Q: What surface does this antibody Fv cover on its target, a co-chaperone DjlA N-terminal domain-containing protein from Myxococcota?

Target: MADSQFLTVIRIWAAMAWADGVLAEAEASALRRLISGAQLDEAEAEKARSFLESRTELGDDGLAEMSPDAKQGIYKAACRMAALDREVAQSERTMLVKLRDALGLSLDSAREIEAGVPGVTVS

Starting design: VH: QVQLVQSGAEVKKPGSSVKVSCKASGYILDDDFIHWVRQAPGQGLEWMGEILPVSHVTDYNQRFKGRVTITADESTSTAYMELSSLRSEDTAVYYCARLIYSEEYEDSIWGQGTLVTVSS VL: DIVMTQTPLSLSVTPGQPASISCRSSQSLLASDGNNRLHWYLQKPGQSPQLLIYEASNRASGVPDRFSGSGSGTDFTLKISRVEAEDVGVYYCMQSYKRPLTFGQGTKLEIK

The two are predicted to dock like this:
Amino acid sequence: MADSQFLTVIRIWAAMAWADGVLAEAEASALRRLISGAQLDEAEAEKARSFLESRTELGDDGLAEMSPDAKQGIYKAACRMAALDREVAQSERTMLVKLRDALGLSLDSAREIEAGVPGVTVS
Amino acid sequence: QVQLVQSGAEVKKPGSSVKVSCKASGYILDDDFIHWVRQAPGQGLEWMGEILPVSHVTDYNQRFKGRVTITADESTSTAYMELSSLRSEDTAVYYCARLIYSEEYEDSIWGQGTLVTVSS
Amino acid sequence: DIVMTQTPLSLSVTPGQPASISCRSSQSLLASDGNNRLHWYLQKPGQSPQLLIYEASNRASGVPDRFSGSGSGTDFTLKISRVEAEDVGVYYCMQSYKRPLTFGQGTKLEIK
Repeated sequence: MADSQFLTVIRIWAAMAWADGVLAEAEASALRRLISGAQLDEAEAEKARSFLESRTELGDDGLAEMSPDAKQGIYKAACRMAALDREVAQSERTMLVKLRDALGLSLDSAREIEAGVPGVTVS
Repeated sequence: QVQLVQSGAEVKKPGSSVKVSCKASGYILDDDFIHWVRQAPGQGLEWMGEILPVSHVTDYNQRFKGRVTITADESTSTAYMELSSLRSEDTAVYYCARLIYSEEYEDSIWGQGTLVTVSS
Repeated sequence: DIVMTQTPLSLSVTPGQPASISCRSSQSLLASDGNNRLHWYLQKPGQSPQLLIYEASNRASGVPDRFSGSGSGTDFTLKISRVEAEDVGVYYCMQSYKRPLTFGQGTKLEIK
């Protein structure tokens, strides 16, 4: 059985949350809410819960199969995670640039998405 | 507090499509999942699929593959379910819901339901 | 798909008496974290379903303590210690262990 795209979104969001090697409680709480709400099959839920326990790498698994709308939404979700405490660290900015490029988003599309997320500024 | 308010009842002919809206009030439809569940008259509940609105990522019950499309518009806090190629068997009340417990919210929240009647 | 089977499908109870509803799944709902992915909903006449019990035994917010859930694996029970008039409706079990999410057929509870 193929993993759902929800697991991919949660992995990306976890990688953003772990960008500086520390998982802040606000980010952990947001991830727990995502994991609970997704109603993942148990094997996927086990994988997702492990993202709370240690640094999660961004990776590019599952990104190529996503629709254009999902790619934009995933970037927005990553921006929201990075901005949970109203400031985006440089490590998170660096990861957002990598994610933007991996998703194939134009700079204009990325900037439009960023404008919709309070506190996000990516150079 | 938090509510899910759905669009009104619809009467449709076989072969047409219906699009039901589900507006969240009391919070922004961002980080939560919206599920769609239907209930034919006198029948039980059937899960149709779900969406994570901020990402537009969806998952569908295979029984509806090719006929159901779930979308969301974060700017209006609204999710949508479109069911195409309607048949008389699709006559049902359609619910949007936050189905189950989460760490942040211990309750489910259900819309009021939208009756869709498919008849000639 | 995981099949959920409820018994009885209809139940007529004198007010103040206990009621018991059974739910059986076609495979185990016990997850690796020790929790059962089994939930109970009540749909009162003319209303949307509402959550009563999550993960087999936990009462949702605002649910009276006369409602309790038990069971594990494939066999689950919802009990109402003393049925009240407001408990009338259809009770559904639902599993979230494996997609698609599936519900039992429902148990209609009436006051006689």

A: It covers a mostly helical face, with a hydrophobic patch around Phe6 and Leu34, a loop bearing Gln39, and charged residues including Arg33, Glu42 and Arg80. All structures and outcomes here are computed rather than measured. Numbering runs sequentially along each chain. Binder residues carry VH or VL; the rest are the target's.

Q: What does VH I100V do?

A: The isoleucine rests against Gln39. The predicted effect is neutral, so the start remains the working design. Valine makes no steady contact, but VH Tyr101 reaches Gln39, perhaps compensating.

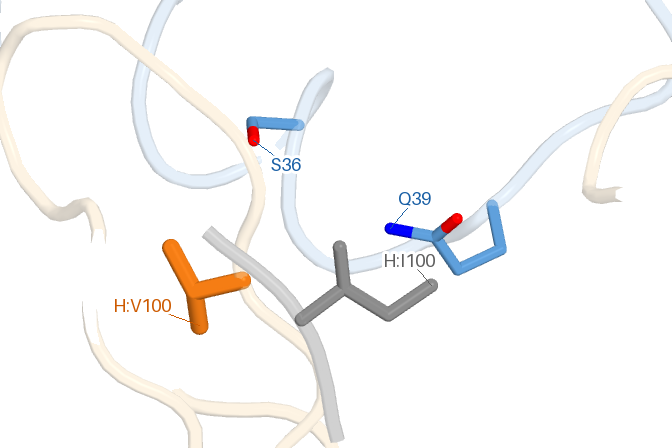
VH I100V near Ser36 and Gln39, with the old side chain gray, the new one orange and target residues blue. In every panel, a dashed line is a polar contact in that particular model; the discussion ignores those that don't recur across predictions.

Q: And VH F33L+H56Y?

A: VH Phe33 touches Phe6, Leu34, Gly37 and Ala38, while VH His56 meets Asp69. Predicted binding is essentially unchanged, and neither mutation is kept. Leucine trades Leu34 and Gly37 for Gln39, possibly an even exchange, and tyrosine still meets Asp69.

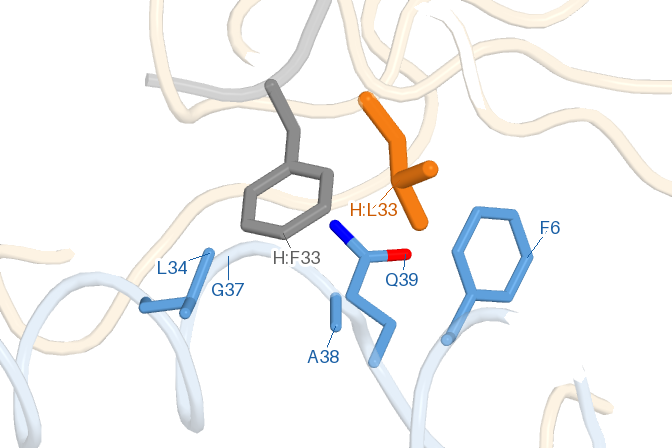
VH F33L among Phe6, Leu34, Gly37, Ala38 and Gln39.

Q: What about VH I100V + VL Y97F?

A: VH Ile100 contacts Gln39; VL Tyr97 lies against Glu42, their backbones hydrogen-bonded. This candidate is computed to be neutral and is set aside. Valine only grazes Gln39, and phenylalanine stays against Glu42 without the backbone bond, suggesting some tolerance at both sites.

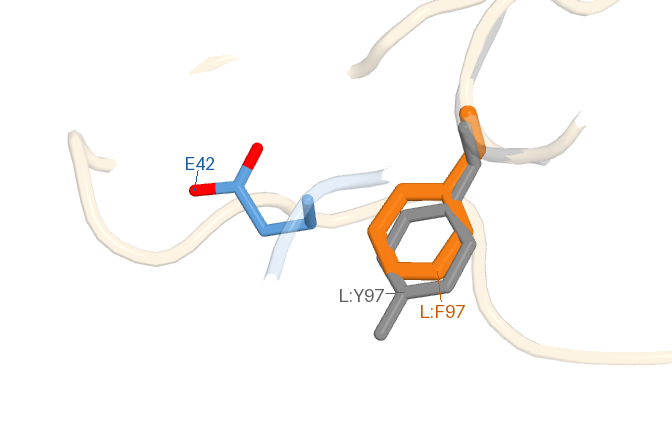
VL Y97F beside Glu42.

Q: How does VH S55V fare?

A: The serine only brushes Val9, Asp69, Ala70, Gly73 and Ile74. The mutation is predicted to strengthen binding and enters the working design. Valine nestles against Val9, Gly73 and Ile74, probably filling this nonpolar hollow better than a small hydroxyl group can.

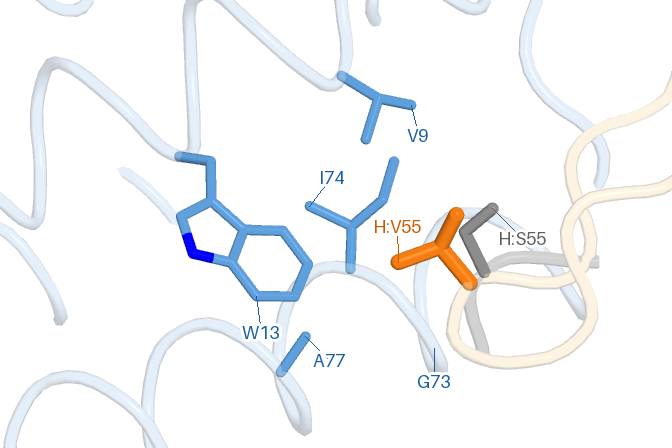
VH S55V among Val9, Trp13, Gly73, Ile74 and Ala77.

Q: What happens with VH Y105F?

A: The tyrosine leans on Arg33. Predicted stability is about the same, so tyrosine stays. Phenylalanine has no lasting contact, though a new salt bridge from VH Asp31 to Arg33 may offset that.

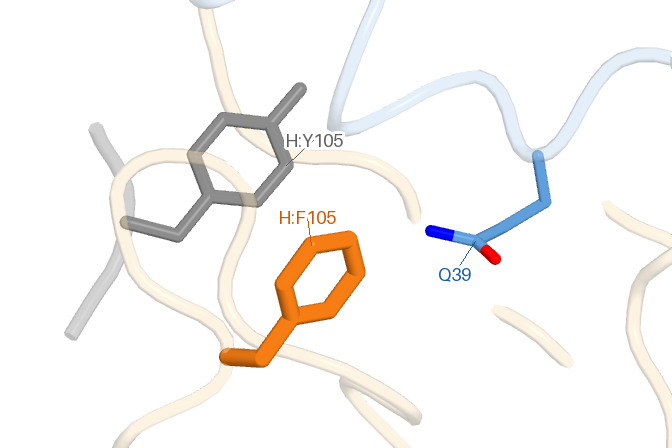
VH Y105F with Gln39, the old binder overlaid on the new pose.

Q: And VH L52F+S102L?

A: VH Leu52 sits against Phe6 and Leu34, and VH Ser102 skims Ser36. The pair is predicted to destabilize the complex greatly and is dropped. Phenylalanine keeps Leu34 but exchanges Phe6 for Trp13; the new leucine hardly reaches Ser36 and Gly37. The ring may crowd the patch, but these contacts do not explain so large a loss.

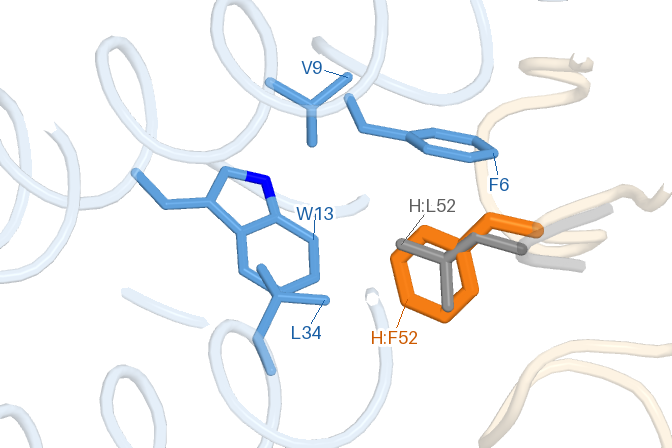
VH L52F among Phe6, Val9, Trp13 and Leu34.

Q: What of VH V57I+Y101F?

A: VH Val57 touches Gln5, Phe6 and Val9, while VH Tyr101 has no steady partner. The predicted effect is positive, and both are carried forward. Isoleucine gives up Val9 but reaches Met66 and Ala70, and phenylalanine settles against Ser36, Gly37 and Gln39. Either could help by burying more nonpolar surface.

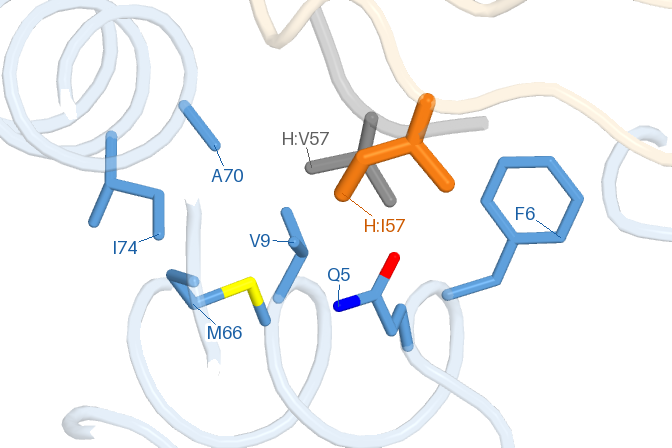
VH V57I among Gln5, Phe6, Val9, Met66 and Ala70.

Q: How about VL A31I+S32W?

A: VL Ala31 grazes Glu42, and VL Ser32 hydrogen-bonds to Glu42 and Arg49. The candidate is computed to be unfavorable and is not kept. Isoleucine finds no stable contact, while tryptophan lies against Glu42 and Ala45 without those bonds, probably a poor trade on a charged surface.

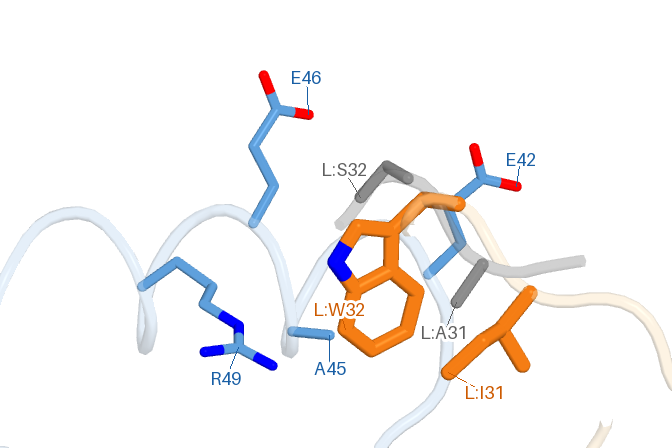
VL A31I+S32W near Glu42, Ala45, Glu46 and Arg49.

Q: What does VH V55S do?

A: The valine now contacts Val9, Trp13, Ala70, Gly73 and Ile74. Reverting is predicted to weaken binding, so valine stays. Serine makes only glancing contacts, presumably leaving the hollow underfilled.

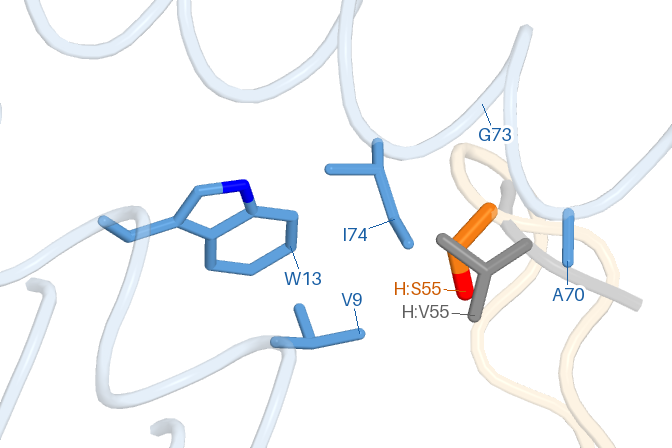
VH V55S among Val9, Trp13, Ala70, Gly73 and Ile74.

Q: And VH Y105F + VL L101I?

A: VH Tyr105 rests on Arg33 and hydrogen-bonds to its backbone; VL Leu101 touches Gln39. The pair is predicted to stabilize the complex and joins the working design. Phenylalanine spans Arg32 and Arg33, isoleucine keeps Gln39, and VH Ile100 gains Arg33. A closer fit along the arginines may contribute, but VH Y105F alone is neutral in an earlier background, so neither mutation can take the credit.

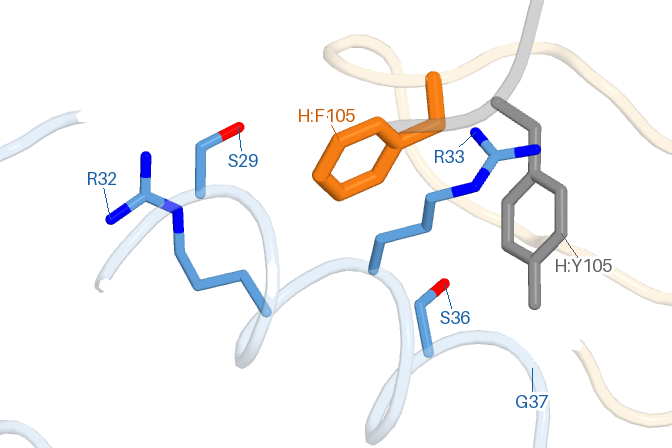
VH Y105F near Ser29, Arg32, Arg33 and Ser36.

Q: What follows from VH D32T+I57V?

A: VH Asp32 forms a salt bridge with Arg33, and VH Ile57 touches Gln5, Phe6, Met66 and Ala70. The predicted effect is strongly negative, and both are discarded. Threonine loses the bridge, and valine exchanges Met66 and Ala70 for Val9. Neighboring bridges to Lys76 and Arg80 also vanish, so lost charge pairing plausibly contributes.

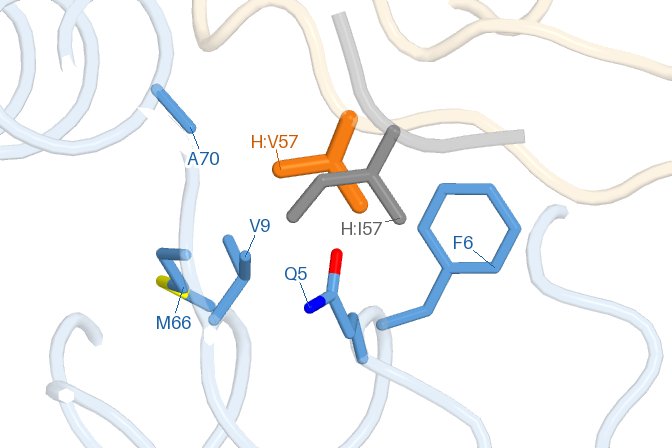
VH I57V among Gln5, Phe6, Val9, Met66 and Ala70.

Q: How does VL S32F compare?

A: Here the serine hydrogen-bonds to Glu46. The mutation is predicted to weaken binding sharply, so serine remains. Phenylalanine lies against Ala45 and Arg49 but cannot make that bond. VH bridges to Lys76 and Arg80 also break, hinting that the ring shifts the whole binder.

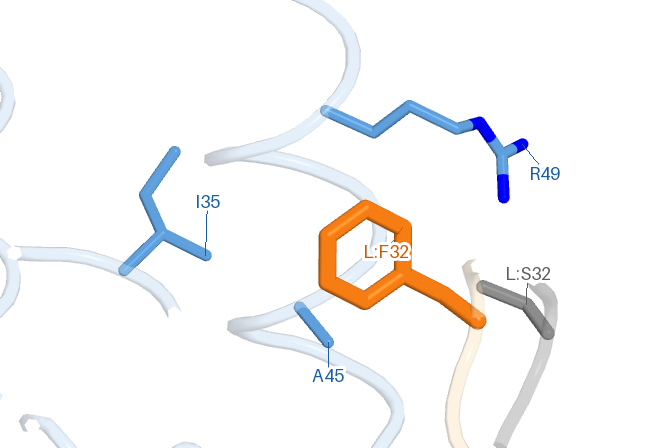
VL S32F near Ile35, Ala45 and Arg49, the old binder overlaid on the new pose.

Q: And VH V55Y?

A: Valine occupies the hollow lined by Val9, Trp13, Ala70, Gly73 and Ile74. Tyrosine is computed to be unfavorable and is not adopted. It retains Val9 and Ile74 and reaches Ala77 but loses the rest, probably because it is too large to sit in the same space.

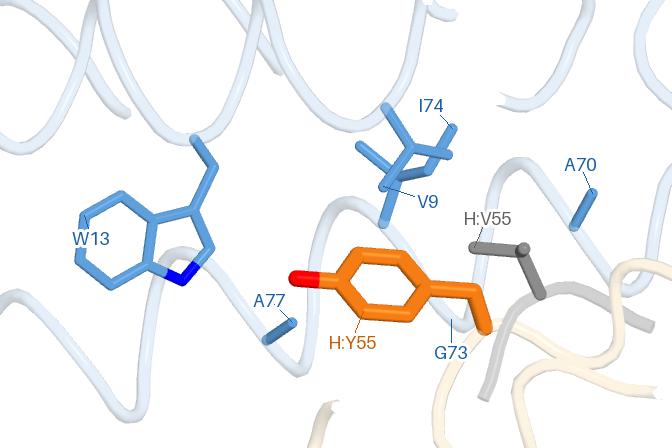
VH V55Y among Val9, Trp13, Ala70, Gly73, Ile74 and Ala77.

Q: What about VH I57V + VL A31H?

A: VH Ile57 contacts Gln5, Phe6, Met66 and Ala70; VL Ala31 meets Glu42. This candidate is predicted to destabilize the complex, and the working design stands. Histidine still meets Glu42, while valine loses Met66 and Ala70. Its shorter reach may matter, though bridges to Lys76 and Arg80 disappear too.

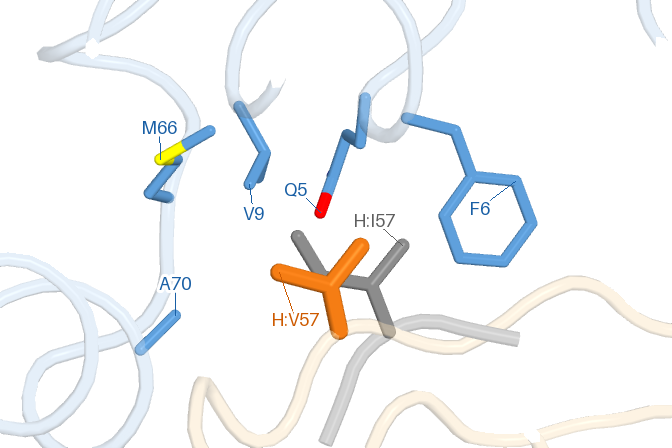
VH I57V beside Gln5, Phe6, Val9, Met66 and Ala70.

Q: And VH D32Q+H56R?

A: VH Asp32 pairs with Arg33, and VH His56 rests against Asp69. The combination is computed to be highly unfavorable and is left out. Glutamine and arginine scarcely reach those respective partners. As with threonine, removing the negative charge may be costly, though neither candidate isolates that change.

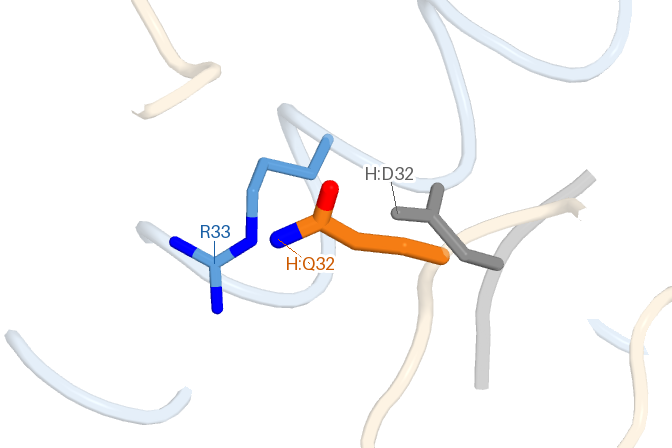
VH D32Q beside Arg33.

Q: Which design comes out best overall?

A: It carries VH S55V+V57I+Y101F+Y105F and VL L101I, together predicted to strengthen binding greatly over the start.

Final design: VH: QVQLVQSGAEVKKPGSSVKVSCKASGYILDDDFIHWVRQAPGQGLEWMGEILPVVHITDYNQRFKGRVTITADESTSTAYMELSSLRSEDTAVYYCARLIFSEEFEDSIWGQGTLVTVSS VL: DIVMTQTPLSLSVTPGQPASISCRSSQSLLASDGNNRLHWYLQKPGQSPQLLIYEASNRASGVPDRFSGSGSGTDFTLKISRVEAEDVGVYYCMQSYKRPITFGQGTKLEIK

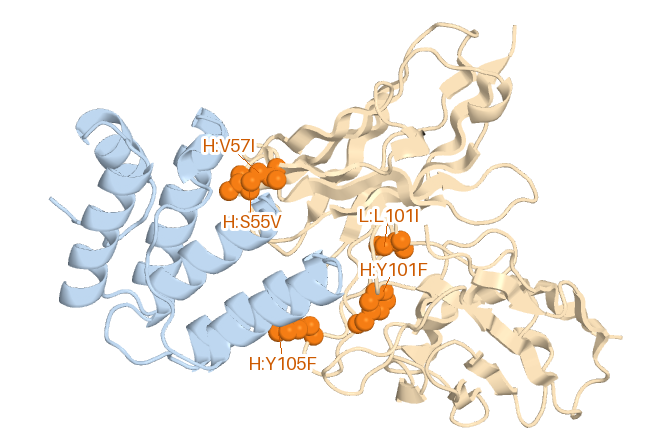
The whole final complex, with the target pale blue, the binder pale orange and side chains that differ from the start as orange spheres.

Q: So what does this target want from a binder?

A: The predictions favor medium-sized nonpolar side chains on the hydrophobic patch. The clearest case is VH Val55, which outperforms both serine and tyrosine. VH Phe33, VH Leu52 and VH Ile57 cover the surrounding surface, while VH Phe101 and VL Ile101 meet Gln39 and VH Phe105 lies along Arg32 and Arg33, although support for these choices comes from paired mutations.

Around them, the predictions favor polar partners: VH Asp30, VH Asp31 and VH Asp32 facing Lys76, Arg80 and Arg33, and a small hydrogen-bonding VL Ser32 near Glu42 and Glu46. They argue against aromatic rings at VH 55 and VL 32 and, less certainly, against a ring at VH 52, a shorter side chain at VH 57 or loss of the charge at VH 32.